A glutamate sits at the rim of a largely hydrophobic patch on the response regulator TmoT, offering a binder a negative charge beside a surface of alanines and leucines.

The TmoT target sequence: MTSTDETVVYLVDDDAAVRDALALLIRSIGLKAKSYGDPAAFLAELKGDEIGCLVLDIRMPALSGFAVQERLAAMGCNLPIILITGHGDMAQCRRAFRAGAVDFLTKPIDETALIESLQTAIHRGREQQGMRQQINDARERMSRLTPRERSVFDLVCDGLQNKLIADRLHLSLRTVEAYRASIFEKLEVASVADLVRLRLIGNERQNLIP

The starting minibinder, 70 residues long: EESEEESSETEAEEAKFRKYKEEIEQLLEEMQRDSSGAGHGERRRLRRKILRLFRFFMRLYNRIERRRRE

Backbone model:
Amino acid sequence: MTSTDETVVYLVDDDAAVRDALALLIRSIGLKAKSYGDPAAFLAELKGDEIGCLVLDIRMPALSGFAVQERLAAMGCNLPIILITGHGDMAQCRRAFRAGAVDFLTKPIDETALIESLQTAIHRGREQQGMRQQINDARERMSRLTPRERSVFDLVCDGLQNKLIADRLHLSLRTVEAYRASIFEKLEVASVADLVRLRLIGNERQNLIP
Amino acid sequence: EESEEESSETEAEEAKFRKYKEEIEQLLEEMQRDSSGAGHGERRRLRRKILRLFRFFMRLYNRIERRRRE
């Protein structure tokens, strides 16, 4: 219930009639809708933590849907996108999917196809948010380590034995053992495998910037 | 003369367009007023009606837009 309250379907289309119809359809299946006639207003309101999806018209006077898609990618926004158009061809379709769109729909929009696309997009968005939360949690936990503890942590994850860690960092063996105990306590883990897993999660790139 | 007939036809279509919108809005309000646990079949019936109206709305819209381009 709480996660469903945060889910929003965003609509960007300069045609008020289409926006109204789509918003009503979205609400009929129990989803919240926010609509924008101006793509610049939509982009200005984004915080980057939105849960849901975007239904986006390609042909708009000031800023095309493709240009909006590109700006969202540059901002690191992973909101899943469904593109819609009154005129569609294979080149536009290929471009949409190469840029990561969930679906590409032509007007007149088939209500069954749109509902299926919305469900797919929202599911993907929720999975991405869950993954983002795991990454942020891992990074926050690792941020509790001092720089010296982080150096030891990295070498432990790399598989070095305490003697080699001590040699590499110019520390006594006893000091390395103390750092390891502190790391396990601070990160609340019980094994080296857990440390490796935590580092892998925290190093995951949620926003795939080329 | 022909121009007046086309304008009258367009006005009739625009009126129907507004009527579909109003009908969908009323059905949504009816669905939202439904108490919890009551009428799962009724909500399905209302949703199917909304989807049918949406289909007519979008097809009418496309026909109007095609004429404007001609």

That glutamate is Glu111. The binder addresses it and the neighboring helix, which includes TmoT's Ala17 to Ile29, with two helices of its own. Every structure and binding effect here comes from computation, not experiment. Mutations always refer to the binder.

## Candidate 1: position 50

Q: Ile50, on the binder's second helix, rests against TmoT's Ser28. Does p.Ile50Gly affect binding?

A: It seems to: predicted binding improves greatly, making this the current lead. Gly50 only grazes TmoT's Leu24 and Ser28, while binder Met31 gains contact with Leu24 and Arg27. Removing the side chain probably lets the helices settle closer.

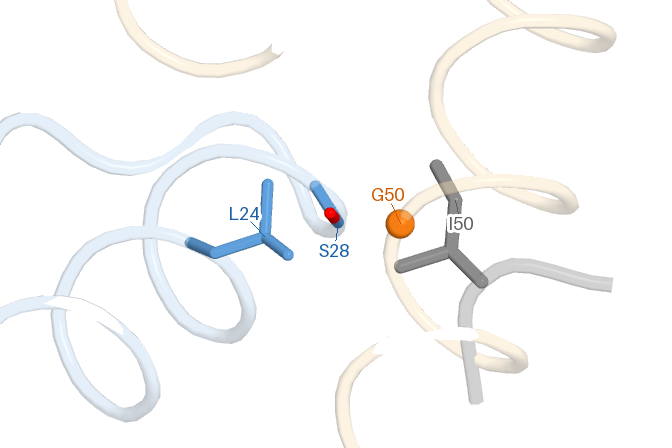
p.Ile50Gly near TmoT's Leu24 and Ser28, with the old side chain gray, the new one orange and target residues blue. Throughout, dashed lines are the polar contacts of just the one model drawn; the text follows the consensus of the predictions, so the two can differ.

## Candidate 2: positions 31 and 46

Q: Met31, on the first helix, touches TmoT's Leu24, Arg27 and Ser28; Leu46 brushes Ser28. What does p.Met31Ser + p.Leu46Thr do to affinity?

A: It lowers predicted affinity sharply, and no reliable binding arrangement emerges. Smaller polar residues may sacrifice packing, though neither can be blamed individually.

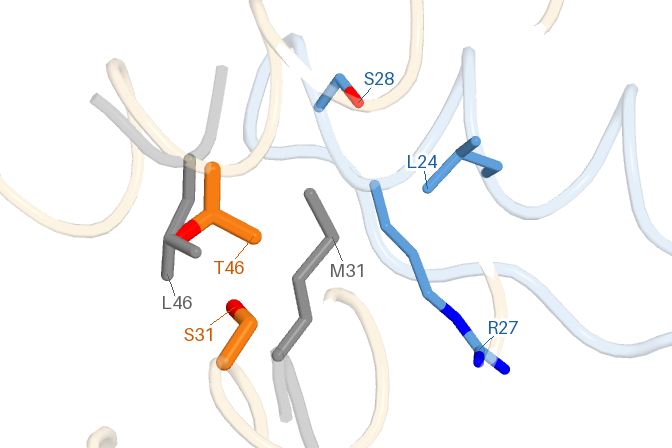
p.Met31Ser + p.Leu46Thr overlaid on the lead's pose, beside TmoT's Leu24, Arg27 and Ser28.

## Candidate 3: positions 27 and 28

Q: Binder Leu27 touches TmoT's Leu24, and binder Leu28 spans Asp20, Ala23, Leu24 and Arg27. Would p.Leu27Ile + p.Leu28Asp hold on more firmly?

A: No, less firmly in the model. Ile27 keeps its contact, while Asp28 retains only Arg27, now through a salt bridge. That charge pair may not repay the lost hydrophobic coverage.

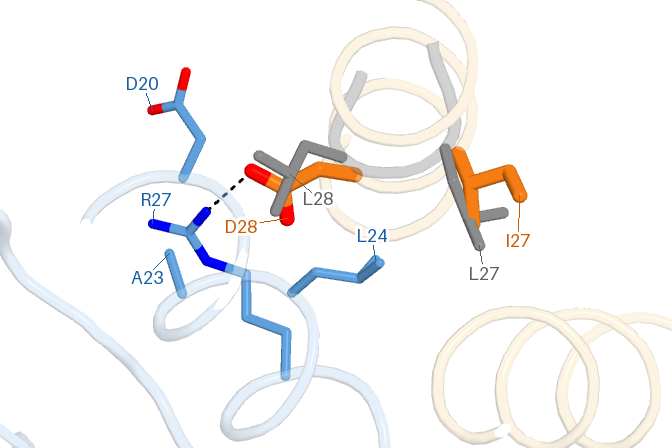
p.Leu27Ile + p.Leu28Asp with TmoT's Asp20, Ala23, Leu24 and Arg27.

## Candidate 4: position 61

Q: Tyr61, on the second helix, hydrogen-bonds to TmoT's Asp15 and touches Val18. True or false: p.Tyr61Ile would outperform the current lead.

A: False, it is predicted to underperform. Ile61 meets Ala17 and Val18 but has no hydroxyl for Asp15, which likely explains the loss.

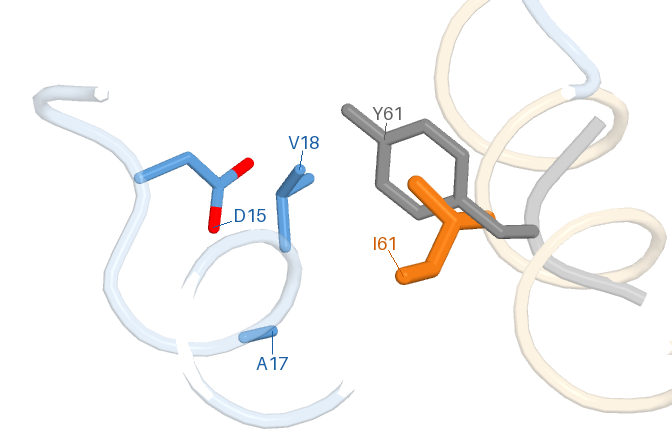
p.Tyr61Ile with TmoT's Asp15, Ala17 and Val18.

## Candidate 5: position 24

Q: Ile24, on the first helix, contacts TmoT's Asp20, Ala21 and Leu24. Does p.Ile24Thr give better affinity?

A: No, poorer predicted affinity. Thr24 keeps Asp20 and Leu24 but loses Ala21. Its hydroxyl may be unwelcome in these mostly nonpolar surroundings.

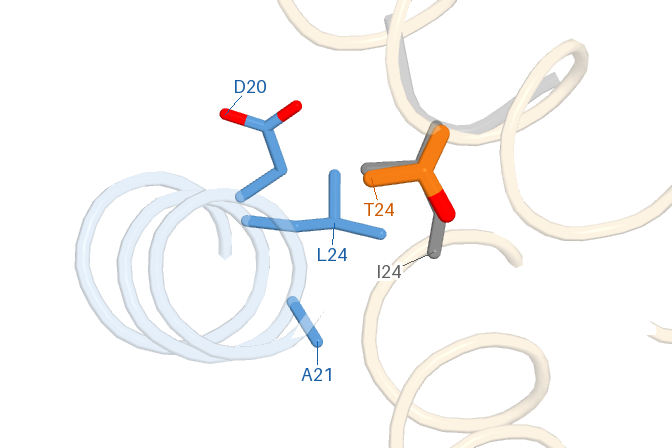
p.Ile24Thr with TmoT's Asp20, Ala21 and Leu24.

## Candidate 6: position 25

Q: Binder Glu25 lies near TmoT's Asp20, which is also negative. Does p.Glu25Thr strengthen or weaken the complex?

A: Neither, by prediction, so the lead stays. Thr25 removes the like-charge pairing and hardly reaches Asp20, suggesting the repulsion costs little.

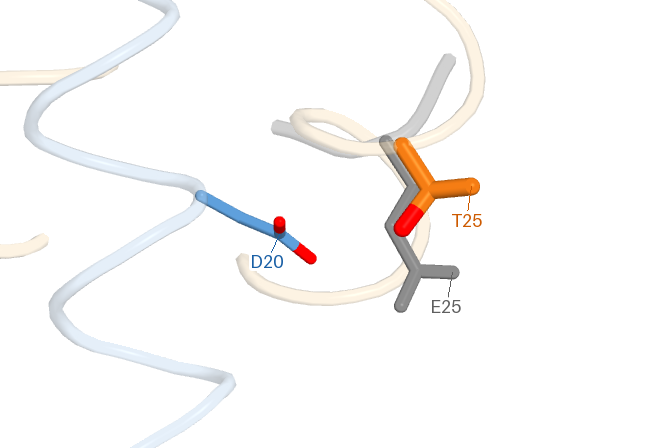
p.Glu25Thr beside TmoT's Asp20.

## Candidate 7: position 47

Q: Arg47, on the second helix, leans on TmoT's Ser28. Does p.Arg47Phe affect binding?

A: It seems to: predicted binding weakens greatly. The binder adopts a different pose, with Phe47 against TmoT's Gly88, Asp89, Cys93, Phe104 and Thr106. An exposed ring may favor a competing, poorer arrangement.

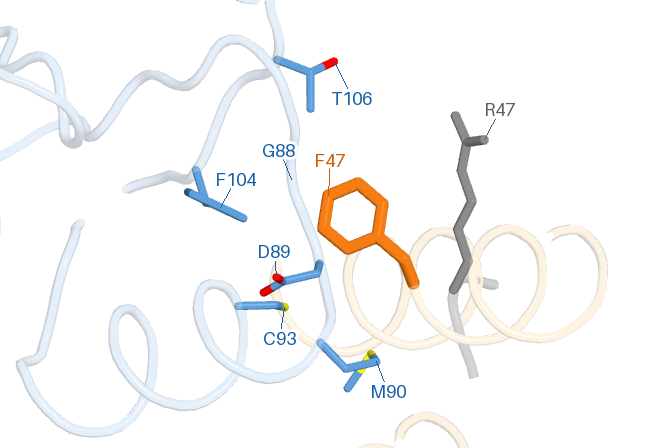
p.Arg47Phe with the old binder overlaid on the new pose, near TmoT's Gly88, Asp89, Cys93, Phe104 and Thr106.

## Candidate 8: positions 47 and 57

Q: Arg47 touches TmoT's Ser28, and Phe57, further along the same helix, covers Ala17 and Ala21. What does p.Arg47Gln + p.Phe57Ile do to affinity?

A: Computed affinity falls steeply, with no trustworthy pose. Losing the charge, the ring or both could be responsible.

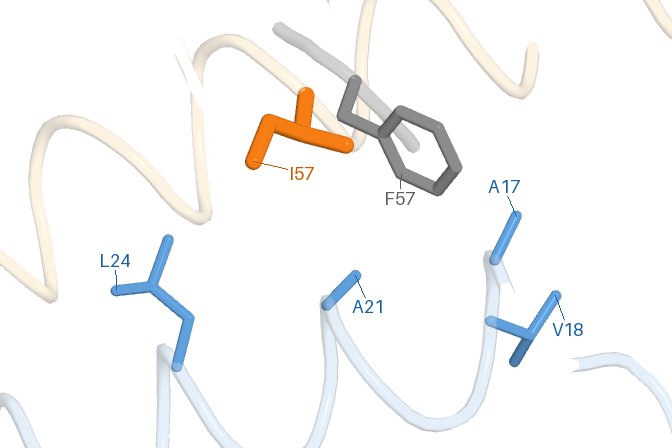
p.Phe57Ile overlaid on the lead's pose, with TmoT's Ala17, Val18, Ala21 and Leu24.

## Candidate 9: position 54

Q: Phe54, on the second helix, nestles among TmoT's Ala21, Leu22, Leu25, Ile109 and Glu111. With p.Phe54Leu, would the binder grip more firmly?

A: No, much less firmly by prediction, and the model cannot place it confidently. Leucine is hydrophobic but probably fills this pocket less well than a flat ring.

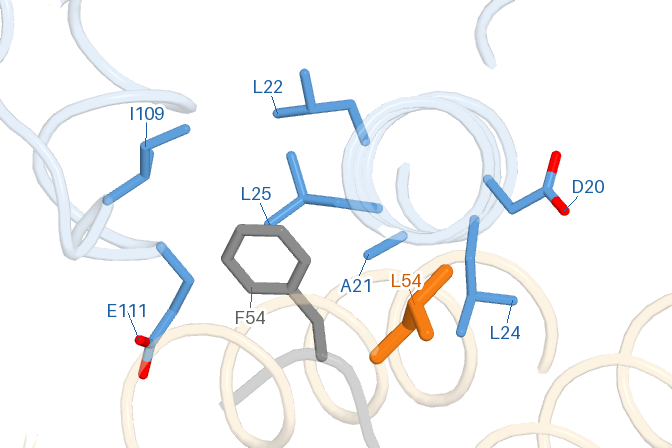
p.Phe54Leu overlaid on the lead's pose, among TmoT's Ala21, Leu22, Leu25, Ile109 and Glu111.

## Candidate 10: position 57

Q: Phe57 lies over TmoT's Ala17 and Ala21. True or false: p.Phe57Leu would beat the current lead.

A: False, it is predicted to fall far short. Leu57 reaches only Ala21, the pose shifts, and binder Ile24 loses Asp20 and Ala21. Small alanines leave a shallow surface that a broad ring seems to cover better.

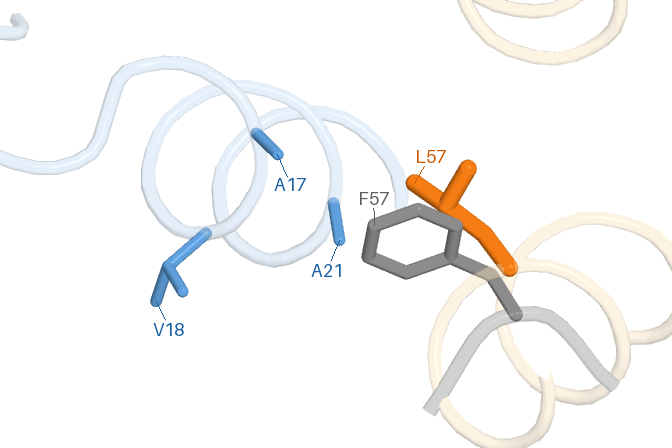
p.Phe57Leu with TmoT's Ala17, Val18 and Ala21.

## Candidate 11: positions 51 and 57

Q: Leu51, on the second helix, touches TmoT's Leu25 and Ser28; Phe57 covers Ala17 and Ala21. Does p.Leu51Phe + p.Phe57Tyr give better affinity?

A: No, far poorer predicted affinity. Phe51 adds Ile29 and Ile115, and Tyr57 keeps both alanines, though binder Met58 loses Ile109. The contacts offer no clear explanation for so large a drop.

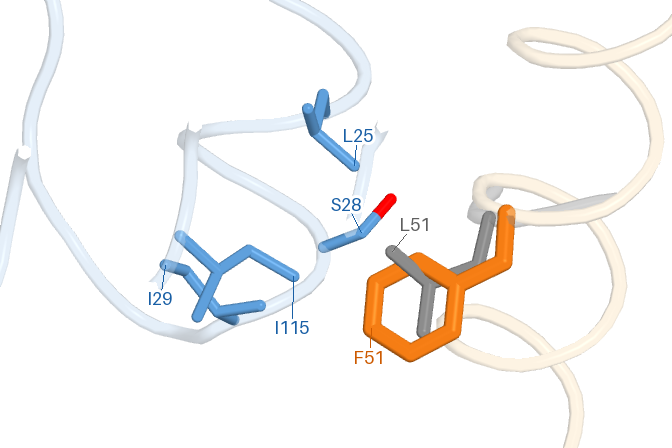
p.Leu51Phe with TmoT's Leu25, Ser28, Ile29 and Ile115.

## Candidate 12: position 54 again

Q: Phe54 occupies the pocket lined by TmoT's Leu22, Leu25 and Ile109. Does p.Phe54Met strengthen or weaken the complex?

A: It weakens the modelled complex severely, leaving no dependable pose. Flexible methionine apparently cannot replace a rigid ring.

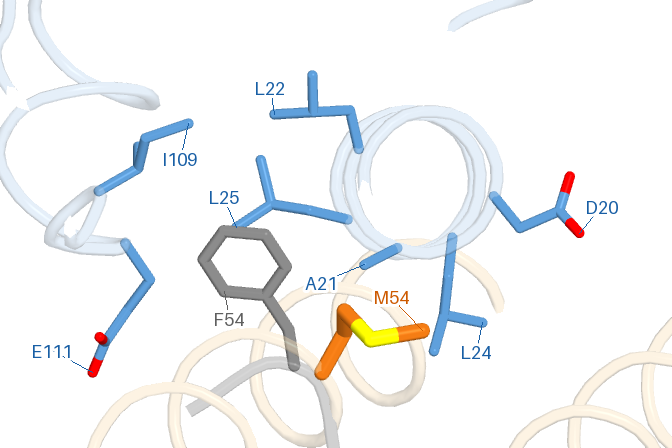
p.Phe54Met overlaid on the lead's pose, among TmoT's Ala21, Leu22, Leu25 and Ile109.

## Candidate 13: positions 54 and 57

Q: Phe54 fills that pocket, and Phe57 covers TmoT's Ala17 and Ala21. Does p.Phe54Met + p.Phe57Leu affect binding?

A: It seems to: predicted binding is much weaker, and placement is uncertain. Each mutation is damaging alone, and neither rescues the other.

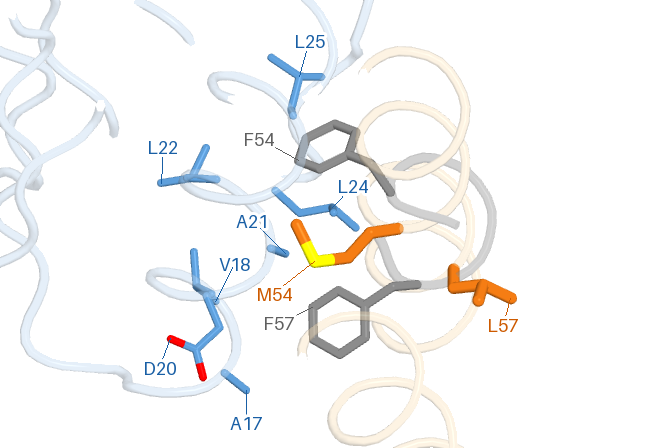
p.Phe54Met + p.Phe57Leu overlaid on the lead's pose, with TmoT's Ala17, Ala21, Leu22 and Leu25.

## Candidate 14: positions 50 and 54

Q: Gly50 skims TmoT's Leu24 and Ser28, while Phe54 sits in its pocket. What does p.Gly50Arg + p.Phe54Tyr do to affinity?

A: It cuts predicted affinity heavily, and no convincing pose appears. Arginine may crowd a close approach, or tyrosine may bury a hydroxyl; the pair cannot separate these explanations.

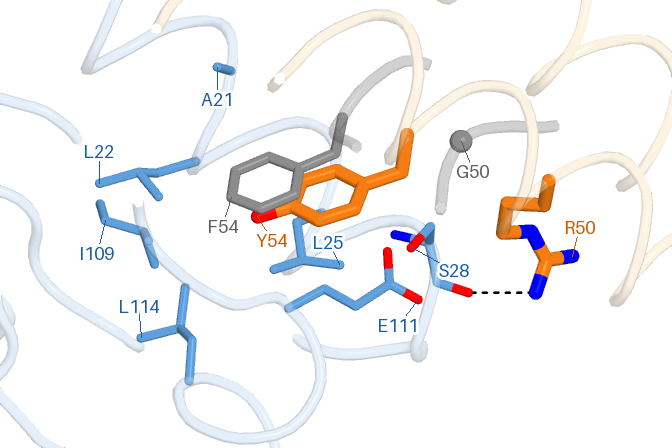
p.Gly50Arg + p.Phe54Tyr with TmoT's Ala21, Leu22, Leu25, Ser28, Ile109 and Glu111.

## Candidate 15: position 55

Q: Arg55, on the second helix, lies against TmoT's Glu111 and forms a salt bridge with it. Would p.Arg55Tyr hold the target more firmly?

A: No, far less firmly in the model. Tyr55 scarcely meets Glu111, and losing the charge pair is the likely cause.

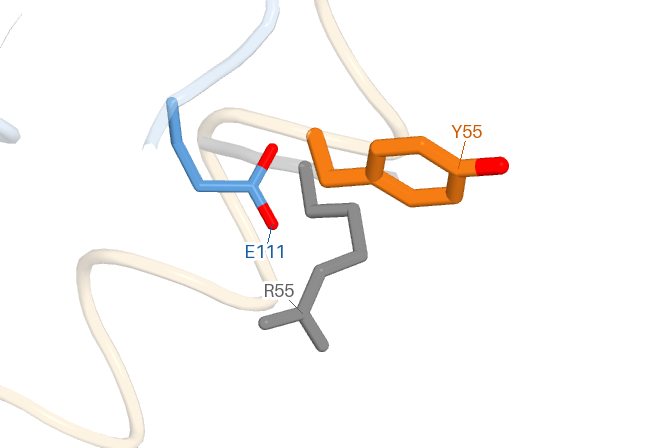
p.Arg55Tyr beside TmoT's Glu111.

## Candidate 16: position 31

Q: Met31 stretches across TmoT's Leu24, Arg27 and Ser28. True or false: p.Met31Ile would outperform the current lead.

A: False, it is predicted to do much worse. Ile31 keeps Arg27 and Ser28 but misses Leu24. Methionine's long, unbranched shape probably fits better.

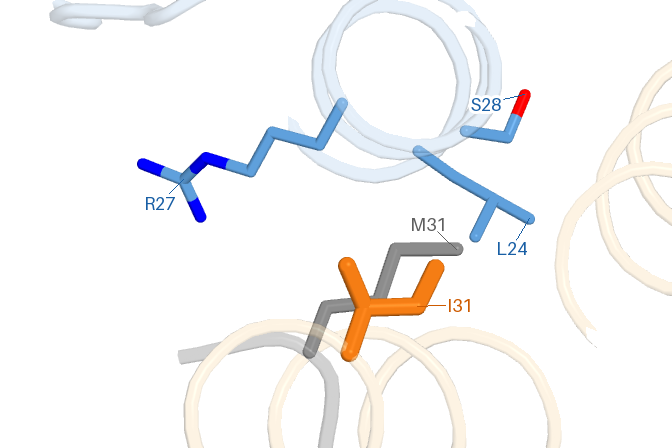
p.Met31Ile with TmoT's Leu24, Arg27 and Ser28.

## Candidate 17: positions 24 and 51

Q: Binder Ile24 contacts TmoT's Asp20, Ala21 and Leu24; Leu51 contacts Leu25 and Ser28. Does p.Ile24Ala + p.Leu51Ile give better affinity?

A: Yes, better predicted affinity, and it becomes the current lead. Ala24 only brushes Leu24, while Ile51 switches to Glu111 and Ile115. Binder Arg47, Phe57 and Met58 gain TmoT's Ile29, Val18 and Lys107, respectively. The second helix may seat better, though neither mutation can claim sole credit.

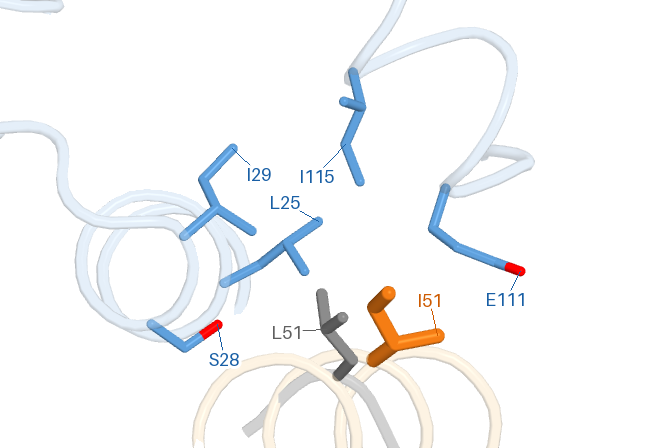
p.Leu51Ile with TmoT's Leu25, Ser28, Ile29, Glu111 and Ile115.

## What TmoT wants

The best design carries p.Ile24Ala + p.Ile50Gly + p.Leu51Ile. It is predicted to bind far better than the start, with a confidently modelled interface.

Its sequence: EESEEESSETEAEEAKFRKYKEEAEQLLEEMQRDSSGAGHGERRRLRRKGIRLFRFFMRLYNRIERRRRE

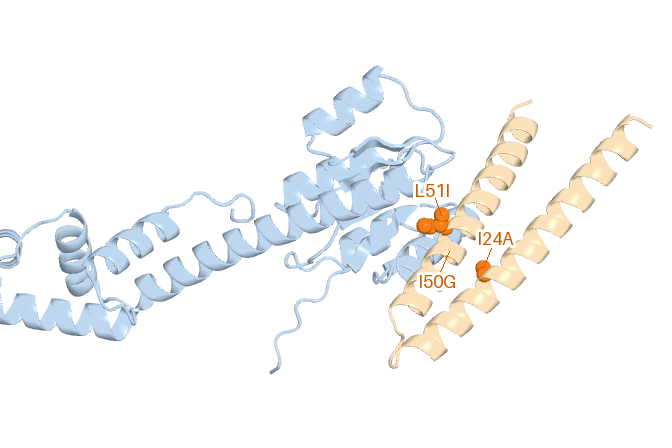
The final complex, with TmoT pale blue, the binder pale orange and side chains that differ from the start as orange spheres.

The predictions favor an interface carried by the binder's second helix: Phe54 in the hydrophobic pocket, Phe57 over TmoT's Ala17 and Ala21, Arg55 paired with Glu111, and Tyr61 hydrogen-bonded to Asp15. They also favor glycine at binder position 50, Ala24 together with Ile51, a long, flexible Met31, and probably a hydrophobic residue at 28.

They disfavor aliphatic replacements for either phenylalanine, bulk at 50, phenylalanine at 47, threonine at 24, and giving up the polar partners of TmoT's Glu111 and Asp15.